The target was an ATPase from a Clostridiales bacterium, possibly a single domain of the protein.

Target sequence: MKVRKRNGSIQAFSIDKIRLTLECISDDLNQPLTGSDLSLLTEEIERKVIQTGKSIIDSAEIKKIVVEVLEKLGFKRIAKAYDEFDKSKY

Starting nanobody, numbered sequentially along the chain: QVQLQESGGGVVGPGGSLRLACAFSGRTSSVRLFAWFRQTPGEERDFVAAISWRGGTTSYGDFVEGRFTITRDNAKNTVNLQMNFLKPEDTADYYCAAGRFPLSPDGADYWGQGTQVTVSS

Predicted structure:
Amino acid sequence: MKVRKRNGSIQAFSIDKIRLTLECISDDLNQPLTGSDLSLLTEEIERKVIQTGKSIIDSAEIKKIVVEVLEKLGFKRIAKAYDEFDKSKY
Amino acid sequence: QVQLQESGGGVVGPGGSLRLACAFSGRTSSVRLFAWFRQTPGEERDFVAAISWRGGTTSYGDFVEGRFTITRDNAKNTVNLQMNFLKPEDTADYYCAAGRFPLSPDGADYWGQGTQVTVSS
Repeated sequence: MKVRKRNGSIQAFSIDKIRLTLECISDDLNQPLTGSDLSLLTEEIERKVIQTGKSIIDSAEIKKIVVEVLEKLGFKRIAKAYDEFDKSKY
Repeated sequence: QVQLQESGGGVVGPGGSLRLACAFSGRTSSVRLFAWFRQTPGEERDFVAAISWRGGTTSYGDFVEGRFTITRDNAKNTVNLQMNFLKPEDTADYYCAAGRFPLSPDGADYWGQGTQVTVSS
């Protein structure tokens, strides 16, 4: 599966990059996600990404999935921070 | 302030291996990730690998294709990149980076001076 970035470039989908992002954002908020939280979140996110059935998915759609999973599982502050996170800065 | 110093670069034939080290010192309390980048002249710095400070989670650039391994050695205060099955395309200056989210060059707060890797055919 591939990801179309905002600039149009195509990259392989990497759940590990999402895990790193969640770890960093939660640490910045002083609400560190445990290893168990990270595993649960990334498993659910990856499942939803696969369920789209797409061979190429827009990065914006991945962001919506991540925010949605975070909100569903009760991580509302982290969800807001993820939604506001600008990858072009990082 | 964090200081980073790379070592271990050199010249190797195709299919060979090198092990890069990044020695770090200073105040690392704000550092979330350590990363390696590489750069050829006239190009942007490309992400190679990252390792998280707290959890040890790793991520690799697509071109790595399982050939490189990033690790941290707490006893030596180093972040290491084991590079196997090297290709001429891997020829570049390799930079150690650290910060909150150095998965792109703009996310790095600290940089080393770089170490040259040359894979000659």

All structures and binding outcomes described here were predicted by computer, not measured.

## Round 1: positions 54 and 106

With histidine in place of Arg54 in CDR2 and glycine in place of Asp106 in CDR3, the binder was predicted to be about equivalent to the starting design, which remained the reference. Arg54 had formed a salt bridge with target Asp27 and a hydrogen bond to the backbone of target Leu33, whereas histidine only grazed Asp27. Position 106 was peripheral with either residue. The contacts did not explain why these losses cost so little.

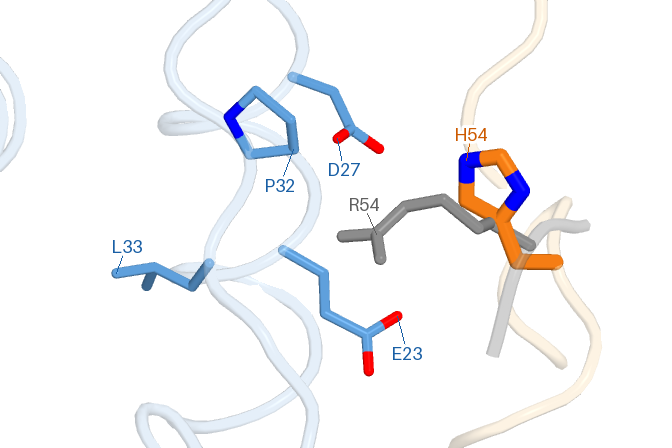
Histidine (orange) in place of Arg54 (gray), with target Glu23, Asp27, Pro32 and Leu33 (blue). In every panel, a dashed line is a polar contact in that particular model; only those that persist from model to model count as bonds in the text.

## Round 2: positions 55 and 107

For the variant with arginine in place of Gly55 in CDR2 and aspartate in place of Gly107 in CDR3, the predicted strength of binding grew, and it became the reference.

Gly55 had offered target Glu23 only a backbone hydrogen bond. In a shifted pose, arginine lay against Glu23, formed salt bridges with it and Asp27, and hydrogen-bonded to the backbone of target Leu33, while binder Arg54 gave up its bridge to Asp27. Position 107, previously marginal, gained a backbone hydrogen bond to target Lys89. A long cationic side chain plausibly suited the neighbouring carboxylates, although this round did not separate the two changes.

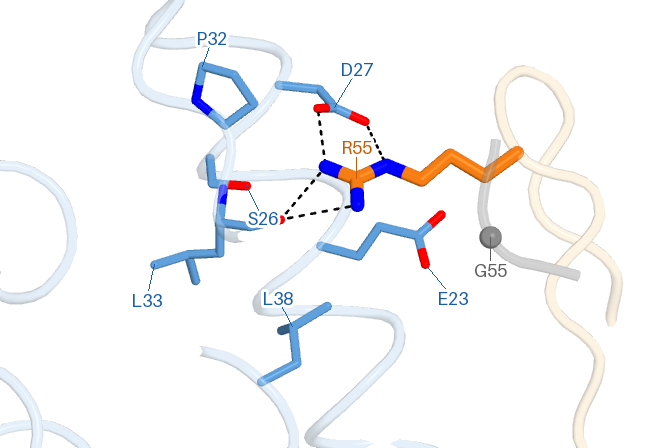
Arginine in place of Gly55, with target residues including Glu23, Asp27 and Leu33.

## Round 3: position 32

Following the introduction of tyrosine in place of Arg32 in CDR1, the complex showed essentially unchanged predicted binding, and the reference stood. Both side chains rested against target Cys24 and Asp28, but the salt bridge to Asp28 became a hydrogen bond. A neutral donor that preserved the packing apparently sufficed.

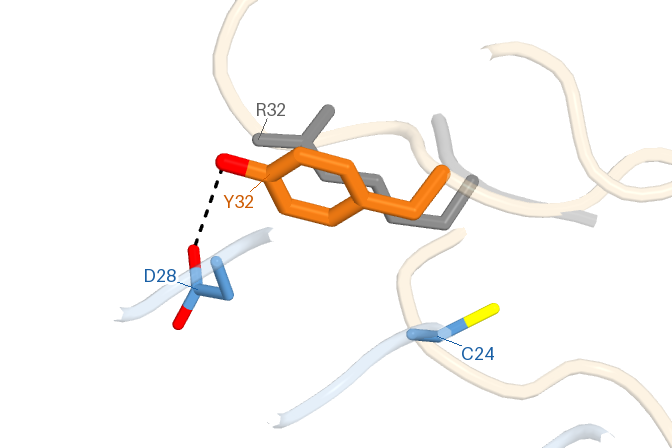
Tyrosine in place of Arg32, with target Cys24 and Asp28.

## Round 4: positions 54 and 57

Glutamate in place of Arg54 and valine in place of Thr57, both in CDR2, rendered the binder far weaker in prediction, and neither was kept. Arg54 had leaned on target Asp27, while Thr57 had touched target Leu20 and hydrogen-bonded to Glu23. The variant could not be placed reliably on the target. Charge repulsion near Asp27 and loss of the threonine hydroxyl were both possible causes.

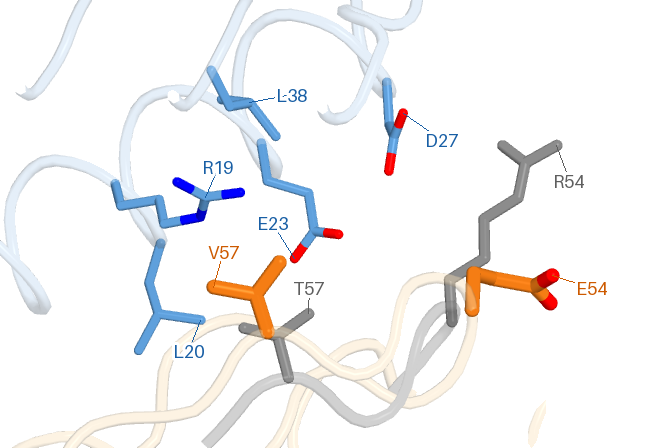
Valine in place of Thr57 and glutamate in place of Arg54, with target residues including Leu20, Glu23 and Asp27.

## Round 5: positions 55, 104 and 107

The variant with proline in place of Arg55, tyrosine in place of Ser104 and serine in place of Asp107 showed reduced predicted binding and was set aside. Proline kept none of the arginine's contacts, and as the pose moved, binder Arg54 took over the bonds to target Asp27 and Leu33. In CDR3, Tyr104 newly reached target Lys5, and Ser107 met target Tyr90 instead of bonding to Lys89. These gains seemingly fell short of replacing Arg55.

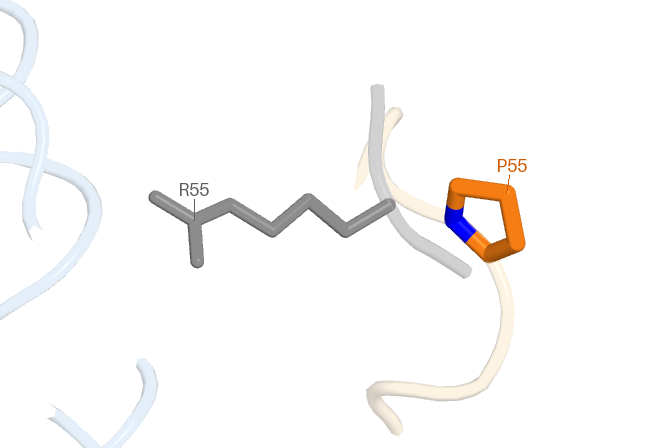
Proline in place of Arg55, with the earlier binder laid onto the new pose and no target residue near enough to draw.

## Round 6: positions 50 and 55

Serine in place of Ala50 and aspartate in place of Arg55, both in CDR2, greatly weakened predicted binding and were dropped. No dependable pose emerged. Ala50 had only brushed target Leu20, so the likelier cause was the negative charge introduced where arginine had paired with target Glu23 and Asp27.

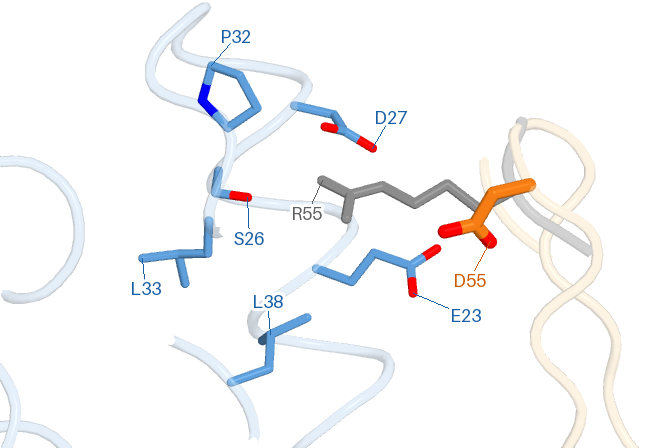
Aspartate in place of Arg55, laid onto the earlier pose, with target residues including Glu23, Asp27 and Leu33.

## Round 7: positions 52 and 55

Against the reference, asparagine in place of Ser52 with glycine in place of Arg55 was predicted to be worse, and the pair was not retained. At position 52, in CDR2, asparagine preserved the hydrogen bond to target Glu23, but Gly55 made no lasting contact. The binder resettled, with its Trp53 and Arg54 bonding to target Asp27. The missing arginine was the more evident loss.

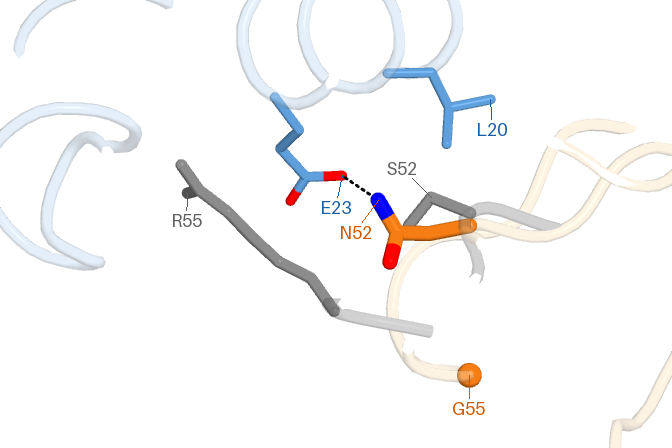
Glycine in place of Arg55 and asparagine in place of Ser52, with the earlier binder laid onto the new pose beside target Leu20 and Glu23.

## Round 8: positions 105 and 107

For the CDR3 variant with glutamine in place of Pro105 and asparagine in place of Asp107, the predicted strength of binding persisted, and the reference stayed. Neither residue at 105 engaged the target steadily. Position 107 traded its backbone hydrogen bond to target Lys89 for packing against Phe85, suggesting that its negative charge was dispensable.

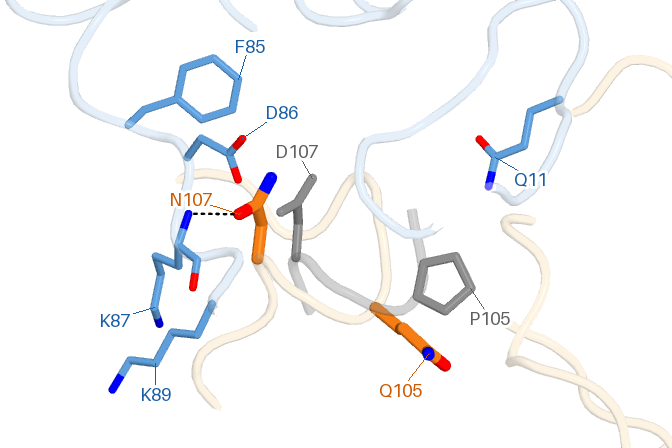
Asparagine in place of Asp107 and glutamine in place of Pro105, with target residues including Gln11, Phe85 and Lys89.

## Round 9: position 57

With leucine in place of Thr57, the complex showed impaired predicted binding, so threonine stayed. Leucine spread across target Arg19, Leu20 and Glu23 but could not supply the hydrogen bond to Glu23. The salt bridge to target Asp27 also passed from binder Arg55 to Arg54. Beside this carboxylate, a small hydroxyl-bearing residue appeared to be worth more than added hydrocarbon.

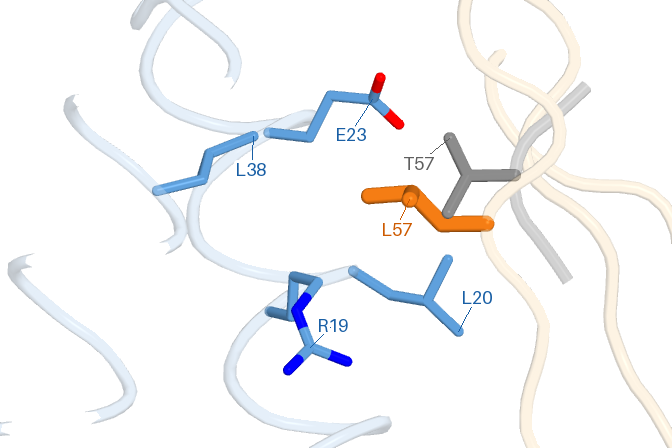
Leucine in place of Thr57, with target Arg19, Leu20, Glu23 and Leu38.

## Round 10: positions 33, 50 and 55

Aspartate in place of binder Leu33, aspartate in place of Ala50 and threonine in place of Arg55 made predicted binding far poorer, and all were discarded. The complex had no trustworthy pose. The CDR1 leucine had covered target Leu20 and Cys24, with Ala50 at the edge of Leu20. Burying carboxylates against such a nonpolar surface is usually costly, but that effect could not be separated from the loss of Arg55.

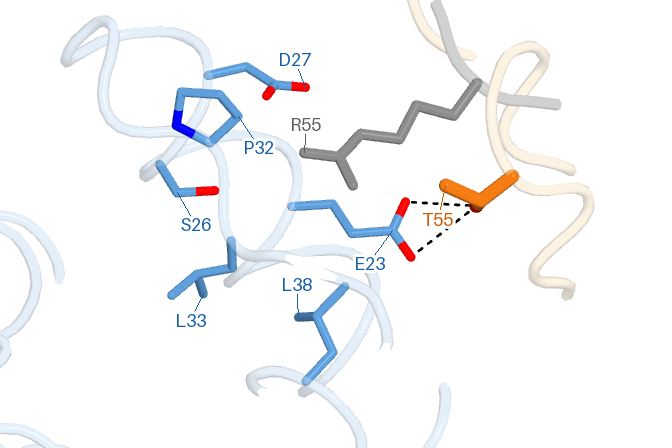
Threonine in place of Arg55, with target residues including Glu23, Asp27 and Leu33.

## Round 11: position 104

The variant with glutamine in place of Ser104 showed about the same predicted binding and was not adopted. Serine had no consistent partner in the reference, and the longer glutamine merely skimmed target Lys5 and Gln11, probably too lightly to matter.

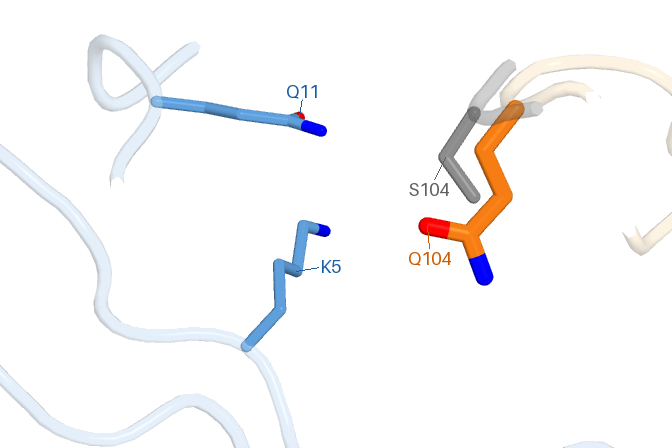
Glutamine in place of Ser104, with target Lys5 and Gln11.

## Round 12: position 52

Asparagine in place of Ser52, this time alone, improved predicted binding and entered the reference. Both residues hydrogen-bonded to target Glu23, so the visible differences lay nearby: binder Arg54 regained its salt bridge with target Asp27, and binder Thr57 moved its packing from target Leu20 to Glu23. The amide may have seated CDR2 more favorably on the acidic helix. The result also pointed to the removal of Arg55 as the liability in round 7.

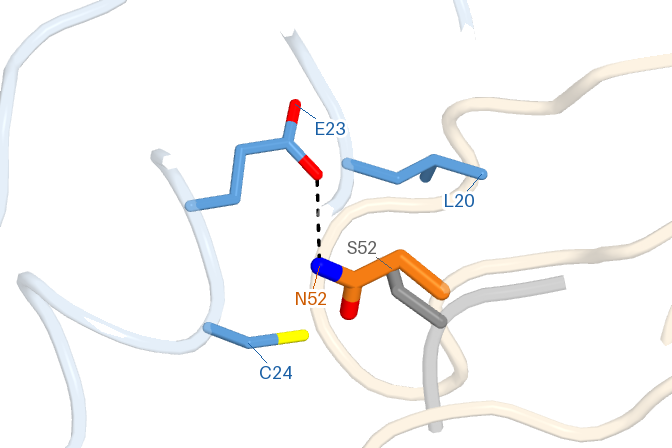
Asparagine in place of Ser52, with target Leu20, Glu23 and Cys24.

## Round 13: position 100

Compared with the new reference, asparagine in place of Arg100 in CDR3 was computed to be worse and was not kept. Arginine had formed a salt bridge with target Asp28, whereas the shorter, neutral asparagine scarcely reached target Cys24. Binder Arg54 also lost its bridge to Asp27. Weaker engagement of these acids was a likely cause.

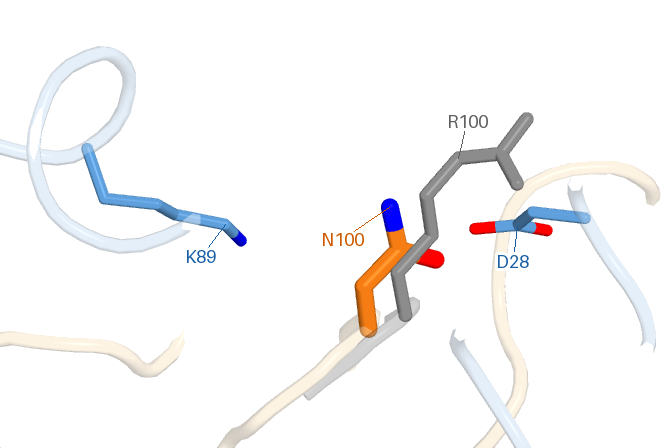
Asparagine in place of Arg100, with target Asp28 and Lys89.

## Round 14: positions 58, 100 and 103

For the variant with arginine in place of Thr58, leucine in place of Arg100 and isoleucine in place of Leu103, predicted binding strength shrank sharply, and the reference held. Position 58, in CDR2, stayed marginal beside target Asp16. In CDR3, Leu100 could not pair with target Asp28, and Ile103 lost the leucine's packing against target Lys17. Either loss could have contributed.

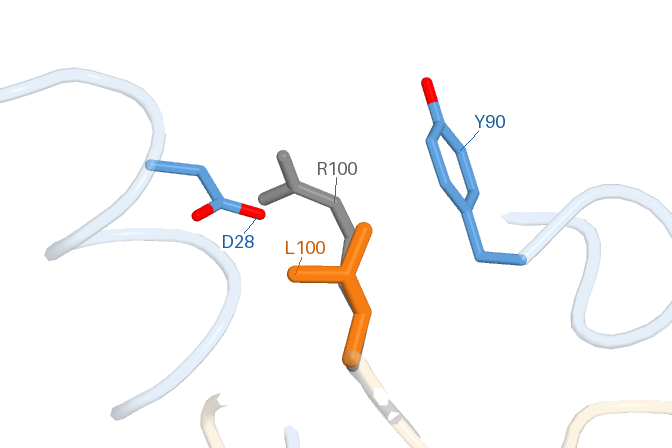
Leucine in place of Arg100, with target Asp28 and Tyr90.

## Round 15: position 52

After tryptophan was put in place of Asn52, the complex showed severely impaired predicted binding, and asparagine was retained. The indole lay across target Leu20, Glu23, Cys24 and Asp27, but the pose shifted. Binder positions 52 and 57 lost their hydrogen bonds to Glu23, and Arg55 lost its bond to the backbone of target Leu33. The bulky ring seemed to gain contact at the expense of the surrounding polar network.

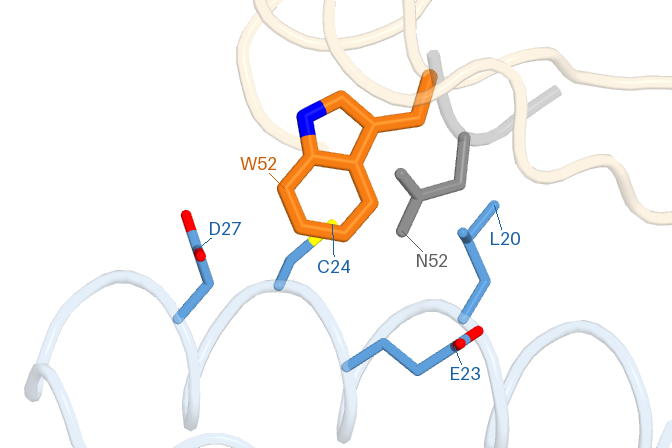
Tryptophan in place of Asn52, with target Leu20, Glu23, Cys24 and Asp27.

## Round 16: position 55

Asparagine in place of Arg55 left the binder with far lower predicted affinity and was rejected. Arginine had spanned target Glu23, Asp27 and the Leu33 backbone, while the variant had no reliable placement. A short neutral amide presumably lacked the reach and charge to do the same, though this did not explain why the earlier glycine and proline variants suffered less.

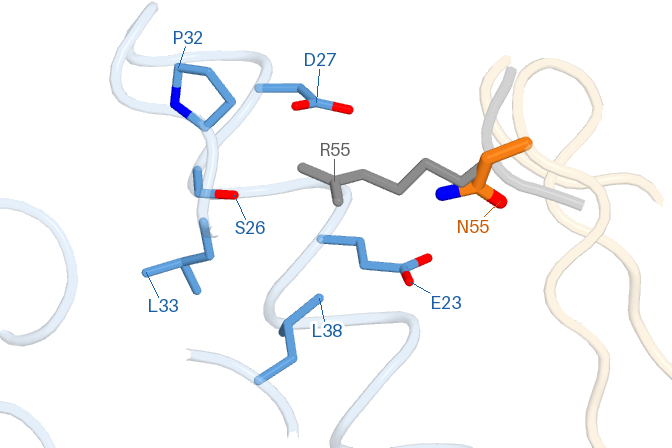
Asparagine in place of Arg55, with target residues including Glu23, Asp27 and Leu33.

## Round 17: positions 32 and 59

The variant with lysine in place of Arg32 and leucine in place of Ser59 showed reduced binding in prediction and was not carried forward. Lysine kept the salt bridge to target Asp28 but no longer rested on Cys24. In CDR2, leucine extended the serine's contact with target Asp16 to Lys17 and Leu20, while the binder's framework Phe47 lost its hold on Lys17. The decline could not be assigned to either change.

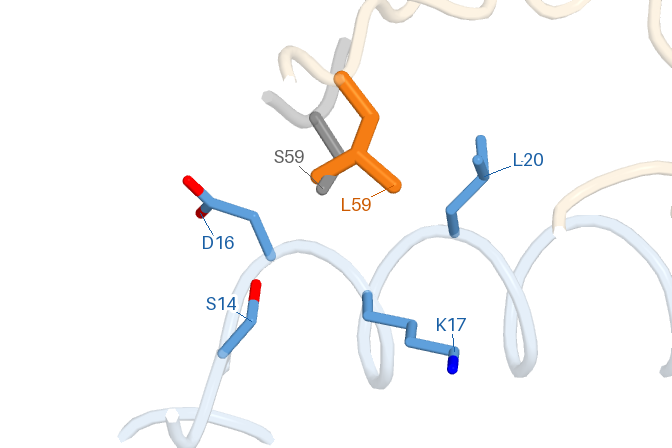
Leucine in place of Ser59, with target Ser14, Asp16, Lys17 and Leu20.

## Round 18: position 55

Lysine in place of Arg55 weakened predicted binding greatly, and arginine remained. Lysine preserved the salt bridge with target Asp27 but neither the packing against Glu23 nor the hydrogen bond to the target's Leu33 backbone. Positive charge alone thus appeared insufficient. Arginine's flat guanidinium group, with donors pointing in several directions, can join partners that lysine's compact amine cannot span.

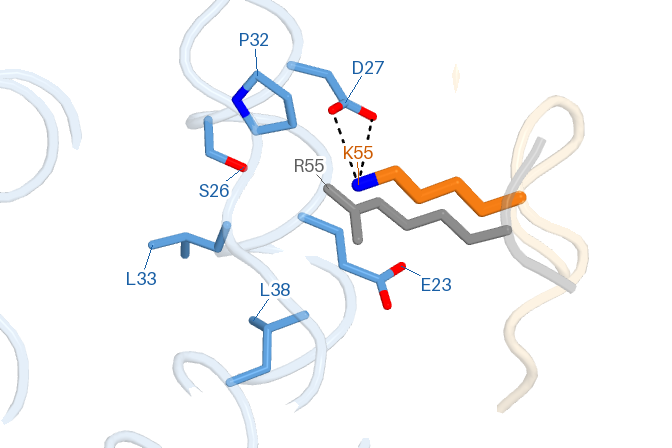
Lysine in place of Arg55, with target residues including Glu23, Asp27 and Leu33.

## Round 19: positions 32, 100 and 102

Set against the reference, lysine in place of Arg32, asparagine in place of Arg100 and valine in place of Pro102 were together predicted to be better, and all were kept. Lys32 maintained the salt bridge to target Asp28 and packed against Asp27 as well as Cys24. Asn100 replaced the arginine's bridge to Asp28 with a hydrogen bond, absent in round 13, and binder Phe101 gained contact with target Lys87 while leaving Ile25.

Neither residue at 102 touched the target steadily. Removing the proline may have let CDR3 adjust, but valine was never tested alone. Changes that had appeared in weaker variants evidently depended on their surroundings.

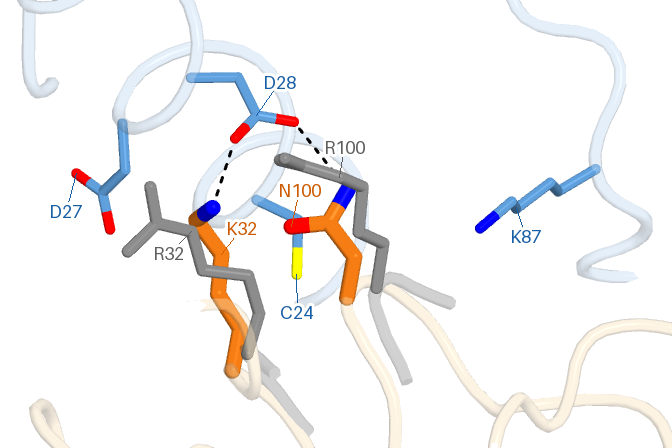
Lysine in place of Arg32 and asparagine in place of Arg100, with target Cys24, Asp27, Asp28 and Lys87.

## What the predictions favored

The design from round 19 was the best overall and was predicted to bind far better than the start. It carried Lys32, Asn52, Arg55, Asn100, Val102 and Asp107 as its changes.

Final sequence: QVQLQESGGGVVGPGGSLRLACAFSGRTSSVKLFAWFRQTPGEERDFVAAINWRRGTTSYGDFVEGRFTITRDNAKNTVNLQMNFLKPEDTADYYCAAGNFVLSPDDADYWGQGTQVTVSS

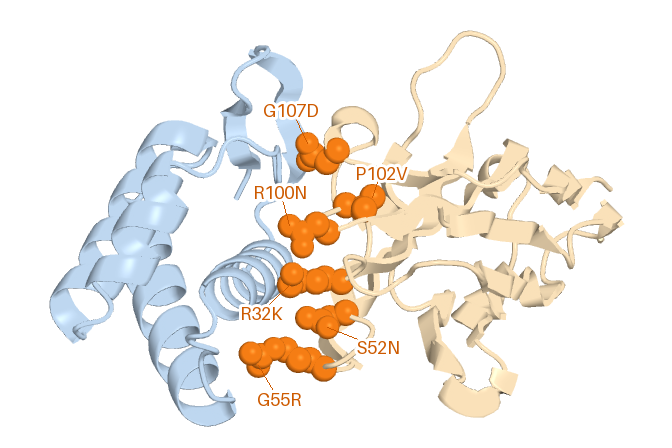
The final complex, with the target pale blue, the binder pale orange and side chains that differ from the start as orange spheres.

The predictions favored a binder that met the target's acidic Glu23, Asp27 and Asp28 with cations and hydrogen-bond donors. The clearest preference was for arginine at binder position 55, which even lysine could not replace. Compact polar residues, Asn52 and Thr57, held Glu23, and Arg54 joined Arg55 at Asp27. Binder positions 32 and 100 accepted charged or neutral donors in designs where they still bonded to Asp28.

Around this polar core, binder Leu33 and Phe101 covered target Cys24, with Phe101 extending to Thr21 and Phe85, while binder Phe47 and Leu103 lay against target Lys17. None of these was changed alone. Positions 104, 105 and 107 tolerated polar replacements. The predictions disfavored designs that put acids beside the target's carboxylates or its nonpolar patch, crowded position 52, or exchanged a hydrogen bond to Glu23 for more hydrophobic contact.